Side-chain requirements of a minibinder against a NolW-like domain

The surface that the binder covers is built mostly from β-strands, where isoleucine, valine and alanine side chains lie among glutamines and acidic residues, with neighbouring loops and helices completing the site. It belongs to a NolW-like domain-containing protein from Nitrobacteraceae, and the sequence used may represent a single domain of that protein. The binder is a helical miniprotein of 83 residues.

Target sequence: MADSNASQQFIVQGDPVQSGQLSEHLQREPGVKRVAQVAPDVVILSMTQTQADRLKSTFATLVVEPDSALKPFDAD

Starting binder: SEEELRRRMIKRVIKLIKEKLEEVKEFDEDAYRYFLSYLEYGIEEFKKGKDLKGISKFLIHLMLNINEYLAFAEAKAKKKGLQ

This is the structural model for those sequences.
Amino acid sequence: MADSNASQQFIVQGDPVQSGQLSEHLQREPGVKRVAQVAPDVVILSMTQTQADRLKSTFATLVVEPDSALKPFDAD
Amino acid sequence: SEEELRRRMIKRVIKLIKEKLEEVKEFDEDAYRYFLSYLEYGIEEFKKGKDLKGISKFLIHLMLNINEYLAFAEAKAKKKGLQ
Repeated sequence: MADSNASQQFIVQGDPVQSGQLSEHLQREPGVKRVAQVAPDVVILSMTQTQADRLKSTFATLVVEPDSALKPFDAD
Repeated sequence: SEEELRRRMIKRVIKLIKEKLEEVKEFDEDAYRYFLSYLEYGIEEFKKGKDLKGISKFLIHLMLNINEYLAFAEAKAKKKGLQ
């Protein structure tokens, strides 16, 4: 069952990670957890797809990608 | 554009990996060559430009592996009483 409310891991990269703007935003997103700080501007977060979508819409300069195992190809 | 942002981010990751590899080289030439071969693969795939999302994920995981190696190497050096 695909549940958009289930937490999954996302790779999040961009200046808002390094500037502290991401941290301020996450204070308003309950349940988001920092899995790993990969680099000053790259973090792995555990959050729902809905939370990831809000993050992307809030910060145009972030790249947000799921960090799941590679899915079978051409999963249109 | 979104593609321009992704390419910019990939270039930043490559630069950071190159910097971390200089640290690895100080600890272990064989580990340096090992990680460098993966970076070179990632750079070649980036030049092709066919799967920027996959390239980004590959390089970020490479950086995680290098970070784990450096943490291990630093702990081992501390255990020996620092060289």

All structures and binding effects described here are computed, and only experiments could confirm them.

The starting binder meets the target through helices 1 and 3. On helix 1, L5 rests against target T61 and V63, M9 touches target Q13, R6 pairs with target E65, and R12 pairs with target D15 and D41. On helix 3, I60, M63 and L64 cover the nonpolar patch around target V38, while K57, H61 and N67 supply hydrogen bonds. Each mutant is made from, and compared with, the current lead, meaning the best design up to that point.

L5R puts arginine in place of the helix 1 leucine that lies against target T61 and V63. The edit likely makes the design a far looser binder, and no reliable bound arrangement emerges for it. A long, charged side chain is presumably hard to accommodate on this partly nonpolar spot.

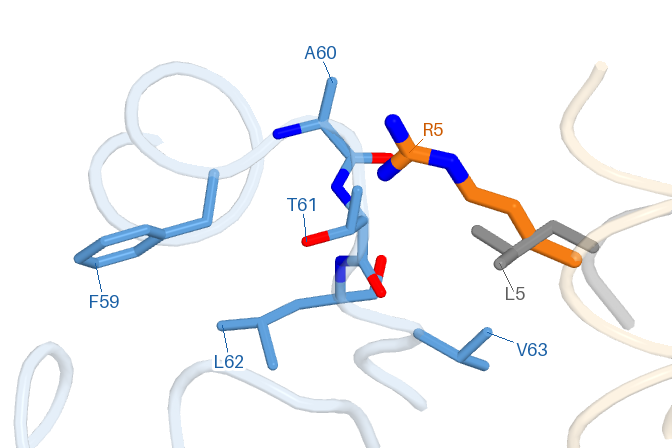
L5R laid onto the earlier design's pose near target T61, L62 and V63, with the old side chain in gray, the new one in orange and target residues in blue. Here and below, any dashes link polar atoms that lie close in one sampled model; the text counts only contacts that most of the models share.

Y34K changes a helix 2 tyrosine that has no lasting contact with the target. The binder is now predicted to bind less readily. The lysine also stays clear of the target, so the contacts do not explain the loss.

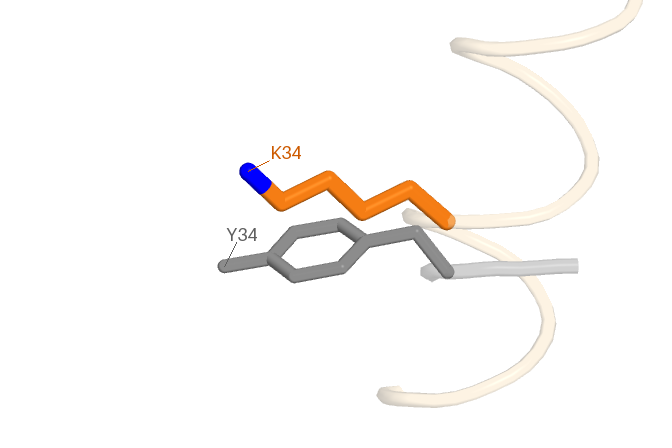
Y34K, with no target residue near enough to be drawn.

M63Y replaces the helix 3 methionine that covers target V38 and A39. Modelled binding drops. The tyrosine retains V38 but not A39, and binder N67 loses its hydrogen bond to the V38 backbone. New contacts from binder R6 to target V63 and from binder F58 to target F73 do not make up the difference. The rigid ring may fit this strand less well than a flexible methionine does.

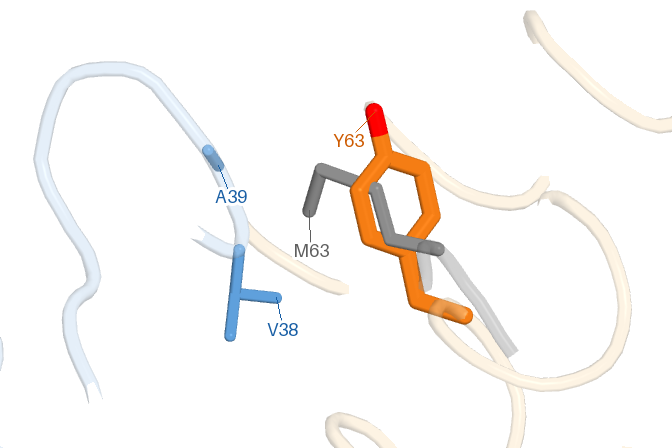
M63Y beside target V38 and A39.

S56F+K57Y alters adjacent residues of helix 3, a serine that grazes target Q13 and a lysine that hydrogen-bonds to the backbone of target P66. With both edits in place, the binder is expected to bind more loosely. F56 spreads over target I11, Q13, V63 and E65, and Y57 lies along target D67, S68 and A69. Losing the hydrogen bond and covering acidic groups with rings may cost more than the added packing returns, although neither edit can be blamed individually.

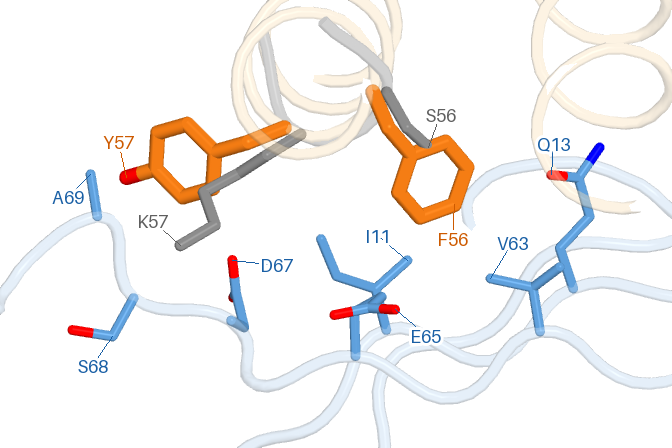
S56F+K57Y among target I11, Q13, V63, E65, D67, S68 and A69.

K57Q+H61F changes the same lysine together with H61, the helix 3 histidine that hydrogen-bonds to target D67. The pair greatly weakens the computed interaction, and the mutant cannot be placed on the target with confidence. Phenylalanine cannot reproduce the histidine's hydrogen bond, and glutamine removes a positive charge near an acidic loop, so either edit or both could be responsible.

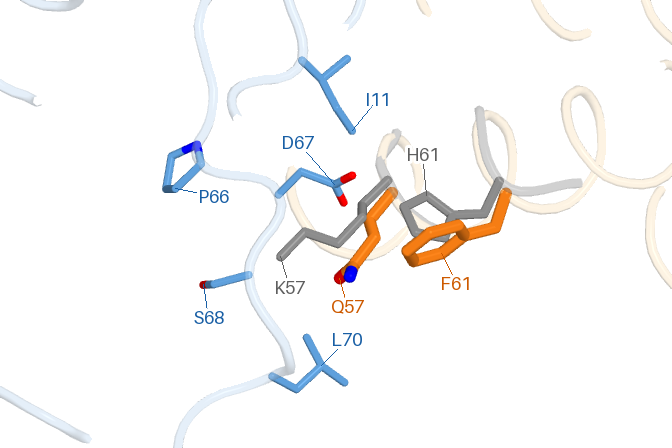
K57Q+H61F laid onto the earlier design's pose, near target P66, D67 and S68.

L5F places an aromatic ring where the binder's leucine meets target T61 and V63. Compared with the current lead, it is predicted to reduce affinity. The phenylalanine touches the same residues, which suggests that size and shape matter here as well as nonpolar character.

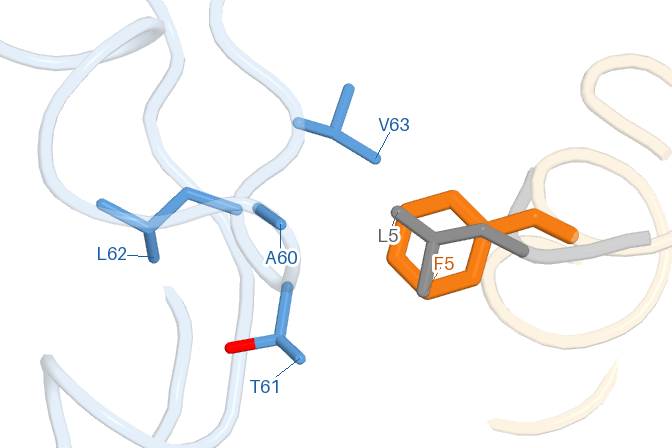
L5F next to target A60, T61, L62 and V63.

V13N+F58Y combines an edit on helix 1, where the valine only brushes target Q13, with one on helix 3, where the phenylalanine has no consistent target partner. The result is likely a tighter binder, and it becomes the current lead. N13 hydrogen-bonds to target Q13, and Y58 settles against target F73. Binder Y41 also reaches F73, while binder L16 meets target A39 and binder R6 adds packing against target E65. Both the pairing of amides and the aromatic cluster are plausible sources of the gain, and this mutant cannot separate them.

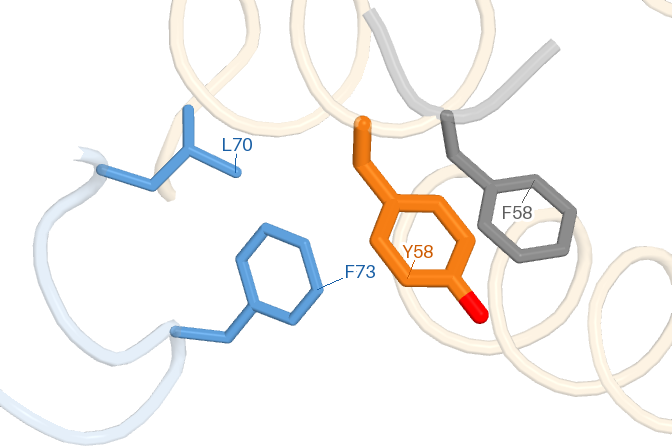
The F58Y edit with target L70 and F73.

L16T shortens the helix 1 leucine that now lies against target A39. In the model the binder binds more readily, and the edit is carried forward. The threonine makes only glancing contact with A39, while binder H61 gains contact with target L70. A smaller residue may let the binder seat itself differently, but the local contacts offer no clear explanation.

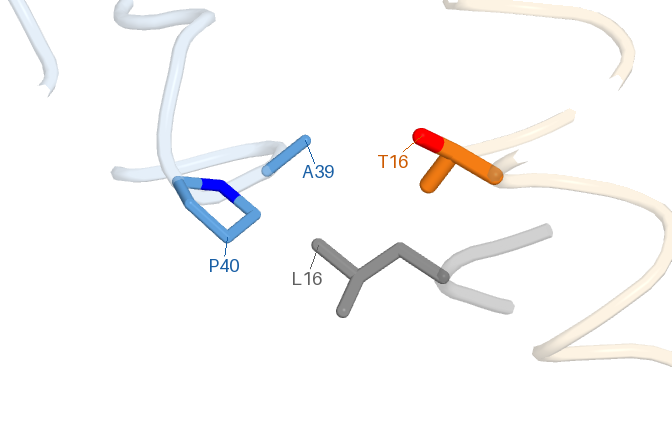
L16T near target A39 and P40.

L5K+R12S replaces both the leucine on target T61 and V63 and the arginine that forms salt bridges with target D15 and D41. Predicted binding falls steeply. K5 keeps the leucine's partners and hydrogen-bonds to the backbone of target A60 and L62, whereas S12 scarcely reaches target Q13 and D41. The new hydrogen bonds apparently cannot offset the missing salt bridges and the possible cost of partly burying a lysine.

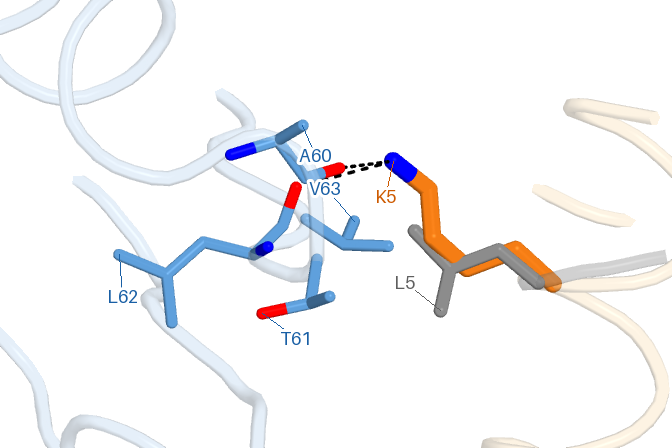
The L5K edit with target A60, T61, L62 and V63.

R12S alone isolates the removal of the arginine that pairs with target D15 and D41. This mutant is computed to hold the target more loosely. The serine hydrogen-bonds to D41, but a short neutral group is probably a poor substitute for a positive charge between aspartates. The loss is smaller than with L5K+R12S, implying that L5K does harm of its own in that pair.

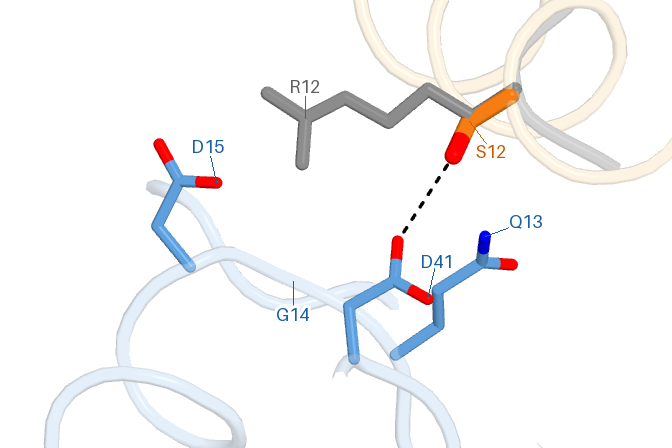
R12S facing target Q13, G14, D15 and D41.

R8K exchanges one basic residue for another at a helix 1 position with no persistent target contact. It leaves the predicted interaction essentially alone and is not kept. The lysine likewise finds no partner, and the preserved charge may be why little changes.

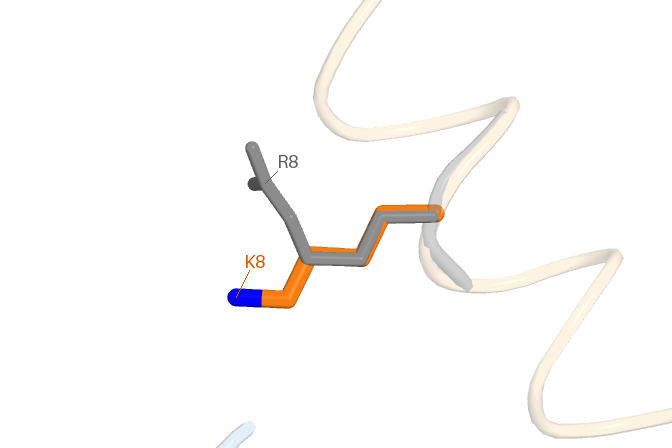
R8K, with no target residue within drawing range.

I60V trims a carbon from the helix 3 isoleucine, which in the current lead sits on target I11 and V42. It is predicted to enhance affinity, and the mutant becomes the current lead. The valine keeps those partners and also touches target V38. Binder S56 gains a hydrogen bond to target Q13 and binder R12 adds packing against target D41, although binder H61 loses target L70. The smaller branched residue may allow the helix to fit more closely against the strands while still covering their nonpolar side chains.

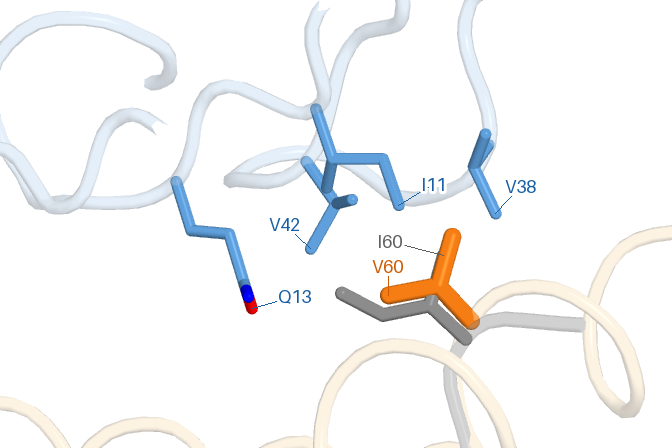
I60V with target I11, Q13, V38 and V42.

L5I+K53L changes the leucine on target T61 and V63 and the helix 3 lysine that lies against target E65. Together the edits likely give a looser binder. I5 only skims target A60, T61 and V63, and L53 still touches E65 but offers it no complementary charge. Poorer packing at position 5 and lost attraction at position 53 are both possible causes.

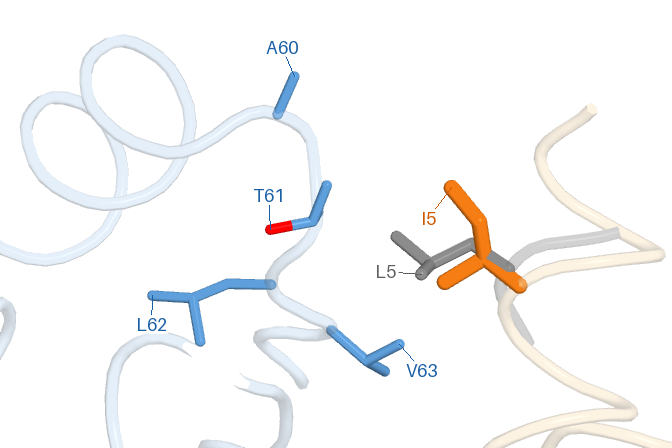
The L5I edit beside target A60, T61, L62 and V63.

E26R reverses the charge of a helix 1 residue that does not engage the target. The binder is expected to bind much as before, and the current lead stands. The arginine makes no stable contact either, suggesting that added positive charge does little at a distance from the target's acidic groups.

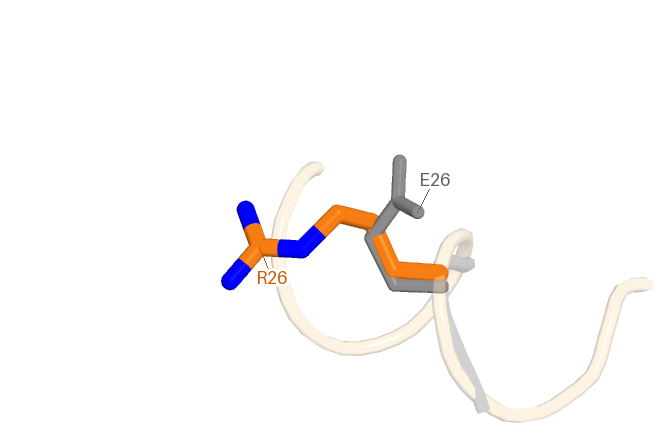
E26R, with no target residue close enough to appear.

Y34K is now made in the current lead, where the helix 2 tyrosine still lacks a regular target partner. Modelled binding holds about steady, and the edit is not retained. The lysine again remains off the interface. The earlier penalty may therefore depend on the surrounding sequence, though the contacts do not show how.

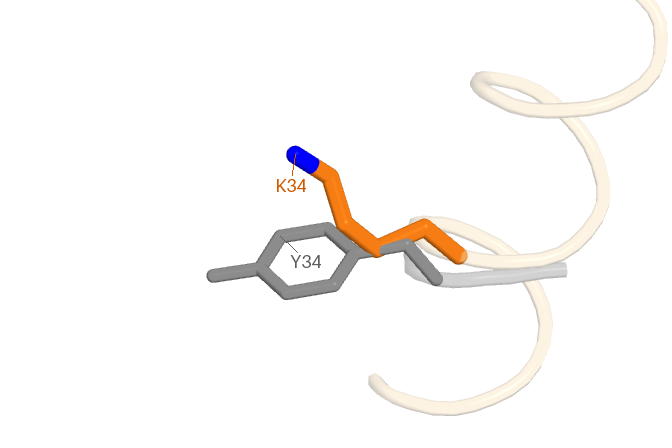
Y34K in the current lead, with no target residue near enough to be shown.

Y38K makes the same substitution one turn along helix 2, at another tyrosine without sustained target contact. With this edit the binder is predicted to bind about as it did, so the current lead is unchanged. The lysine forms no lasting interaction, consistent with a position that contributes little to the interface.

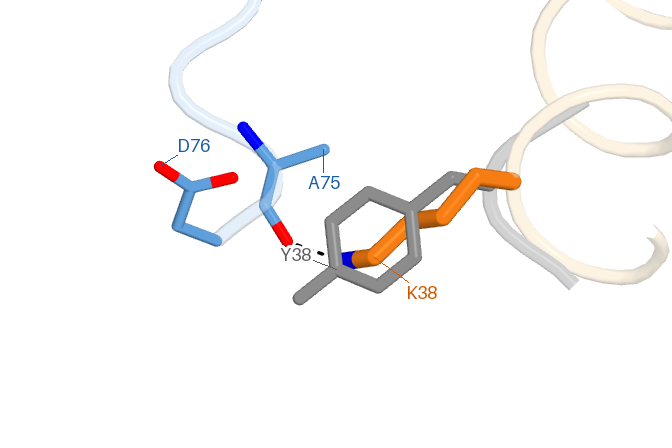
Y38K with target A75 and D76.

Y58L+H61T replaces the helix 3 tyrosine that rests on target F73 and the histidine that hydrogen-bonds to target D67. The pair weakens the modelled interaction. L58 hardly reaches F73 and T61 has no steady partner, although binder K57 gains a salt bridge to D67 and binder L5 picks up target L62. The shorter side chains probably fail to span the gap to the target, but their separate shares of the loss are unknown.

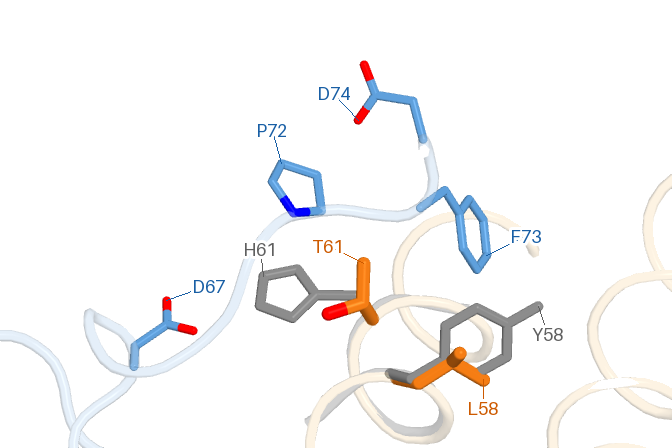
Y58L+H61T near target D67, P72, F73 and D74.

M9A removes most of a helix 1 side chain that lies on target Q13 and V63. It is predicted to roughly preserve affinity and is not adopted. The alanine still touches Q13, but both it and binder L5 lose contact with V63. The methionine's bulk thus seems dispensable despite its place in the interface.

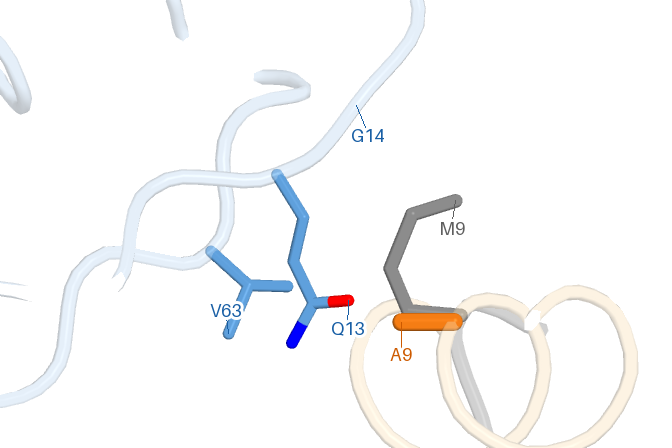
M9A beside target Q13, G14 and V63.

The best design overall carries V13N+L16T+F58Y+I60V. It is predicted to bind far better than the starting binder, and its interface is modelled with confidence.

Final binder: SEEELRRRMIKRNIKTIKEKLEEVKEFDEDAYRYFLSYLEYGIEEFKKGKDLKGISKYLVHLMLNINEYLAFAEAKAKKKGLQ

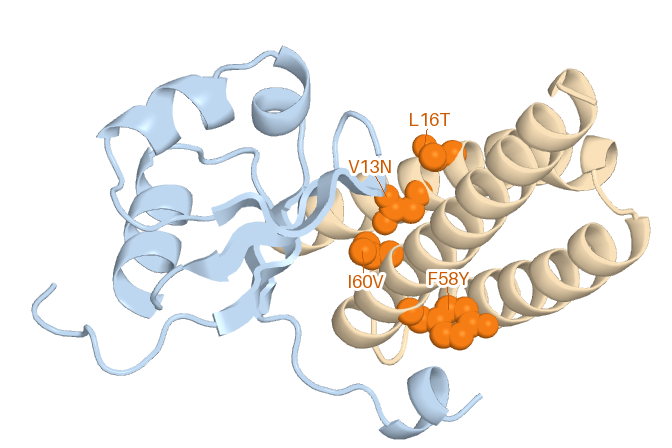
The whole final complex, with the target in pale blue, the binder in pale orange and the side chains that differ from the start as orange spheres.

Taken together, the predictions favor a binder with compact nonpolar side chains on the target's strands and specific polar partners around them. On helix 3, valine is preferred to isoleucine at position 60, over target I11, V38 and V42, with M63 and L64 also covering V38 and N67 bonding to its backbone. On helix 1, leucine is the favored residue at position 5, against target T61 and V63, and arginine at position 12, between target D15 and D41. Threonine serves better than leucine at position 16, while position 9 tolerates alanine.

Around this centre, the favored design offers hydrogen bonds from N13 and S56 to target Q13 and from H61 to target D67, places the basic R6 and K53 beside target E65, and brings the rings of Y41 and Y58 against target F73. Support for these choices is less direct, since it comes from paired edits or from modelled contacts alone.

The predictions disfavor charged or aromatic residues at binder position 5, loss of the arginine at 12, tyrosine at 63, and rings at 56 and 57 together. They also disfavor the paired edits that remove H61 along with K57 or Y58, or L5 along with K53. Edits away from the interface, at binder positions 8, 26, 34 and 38, bring no predicted gain. On this surface, side chains that match their partners in size and charge are expected to do more than larger ones that simply touch more of the target.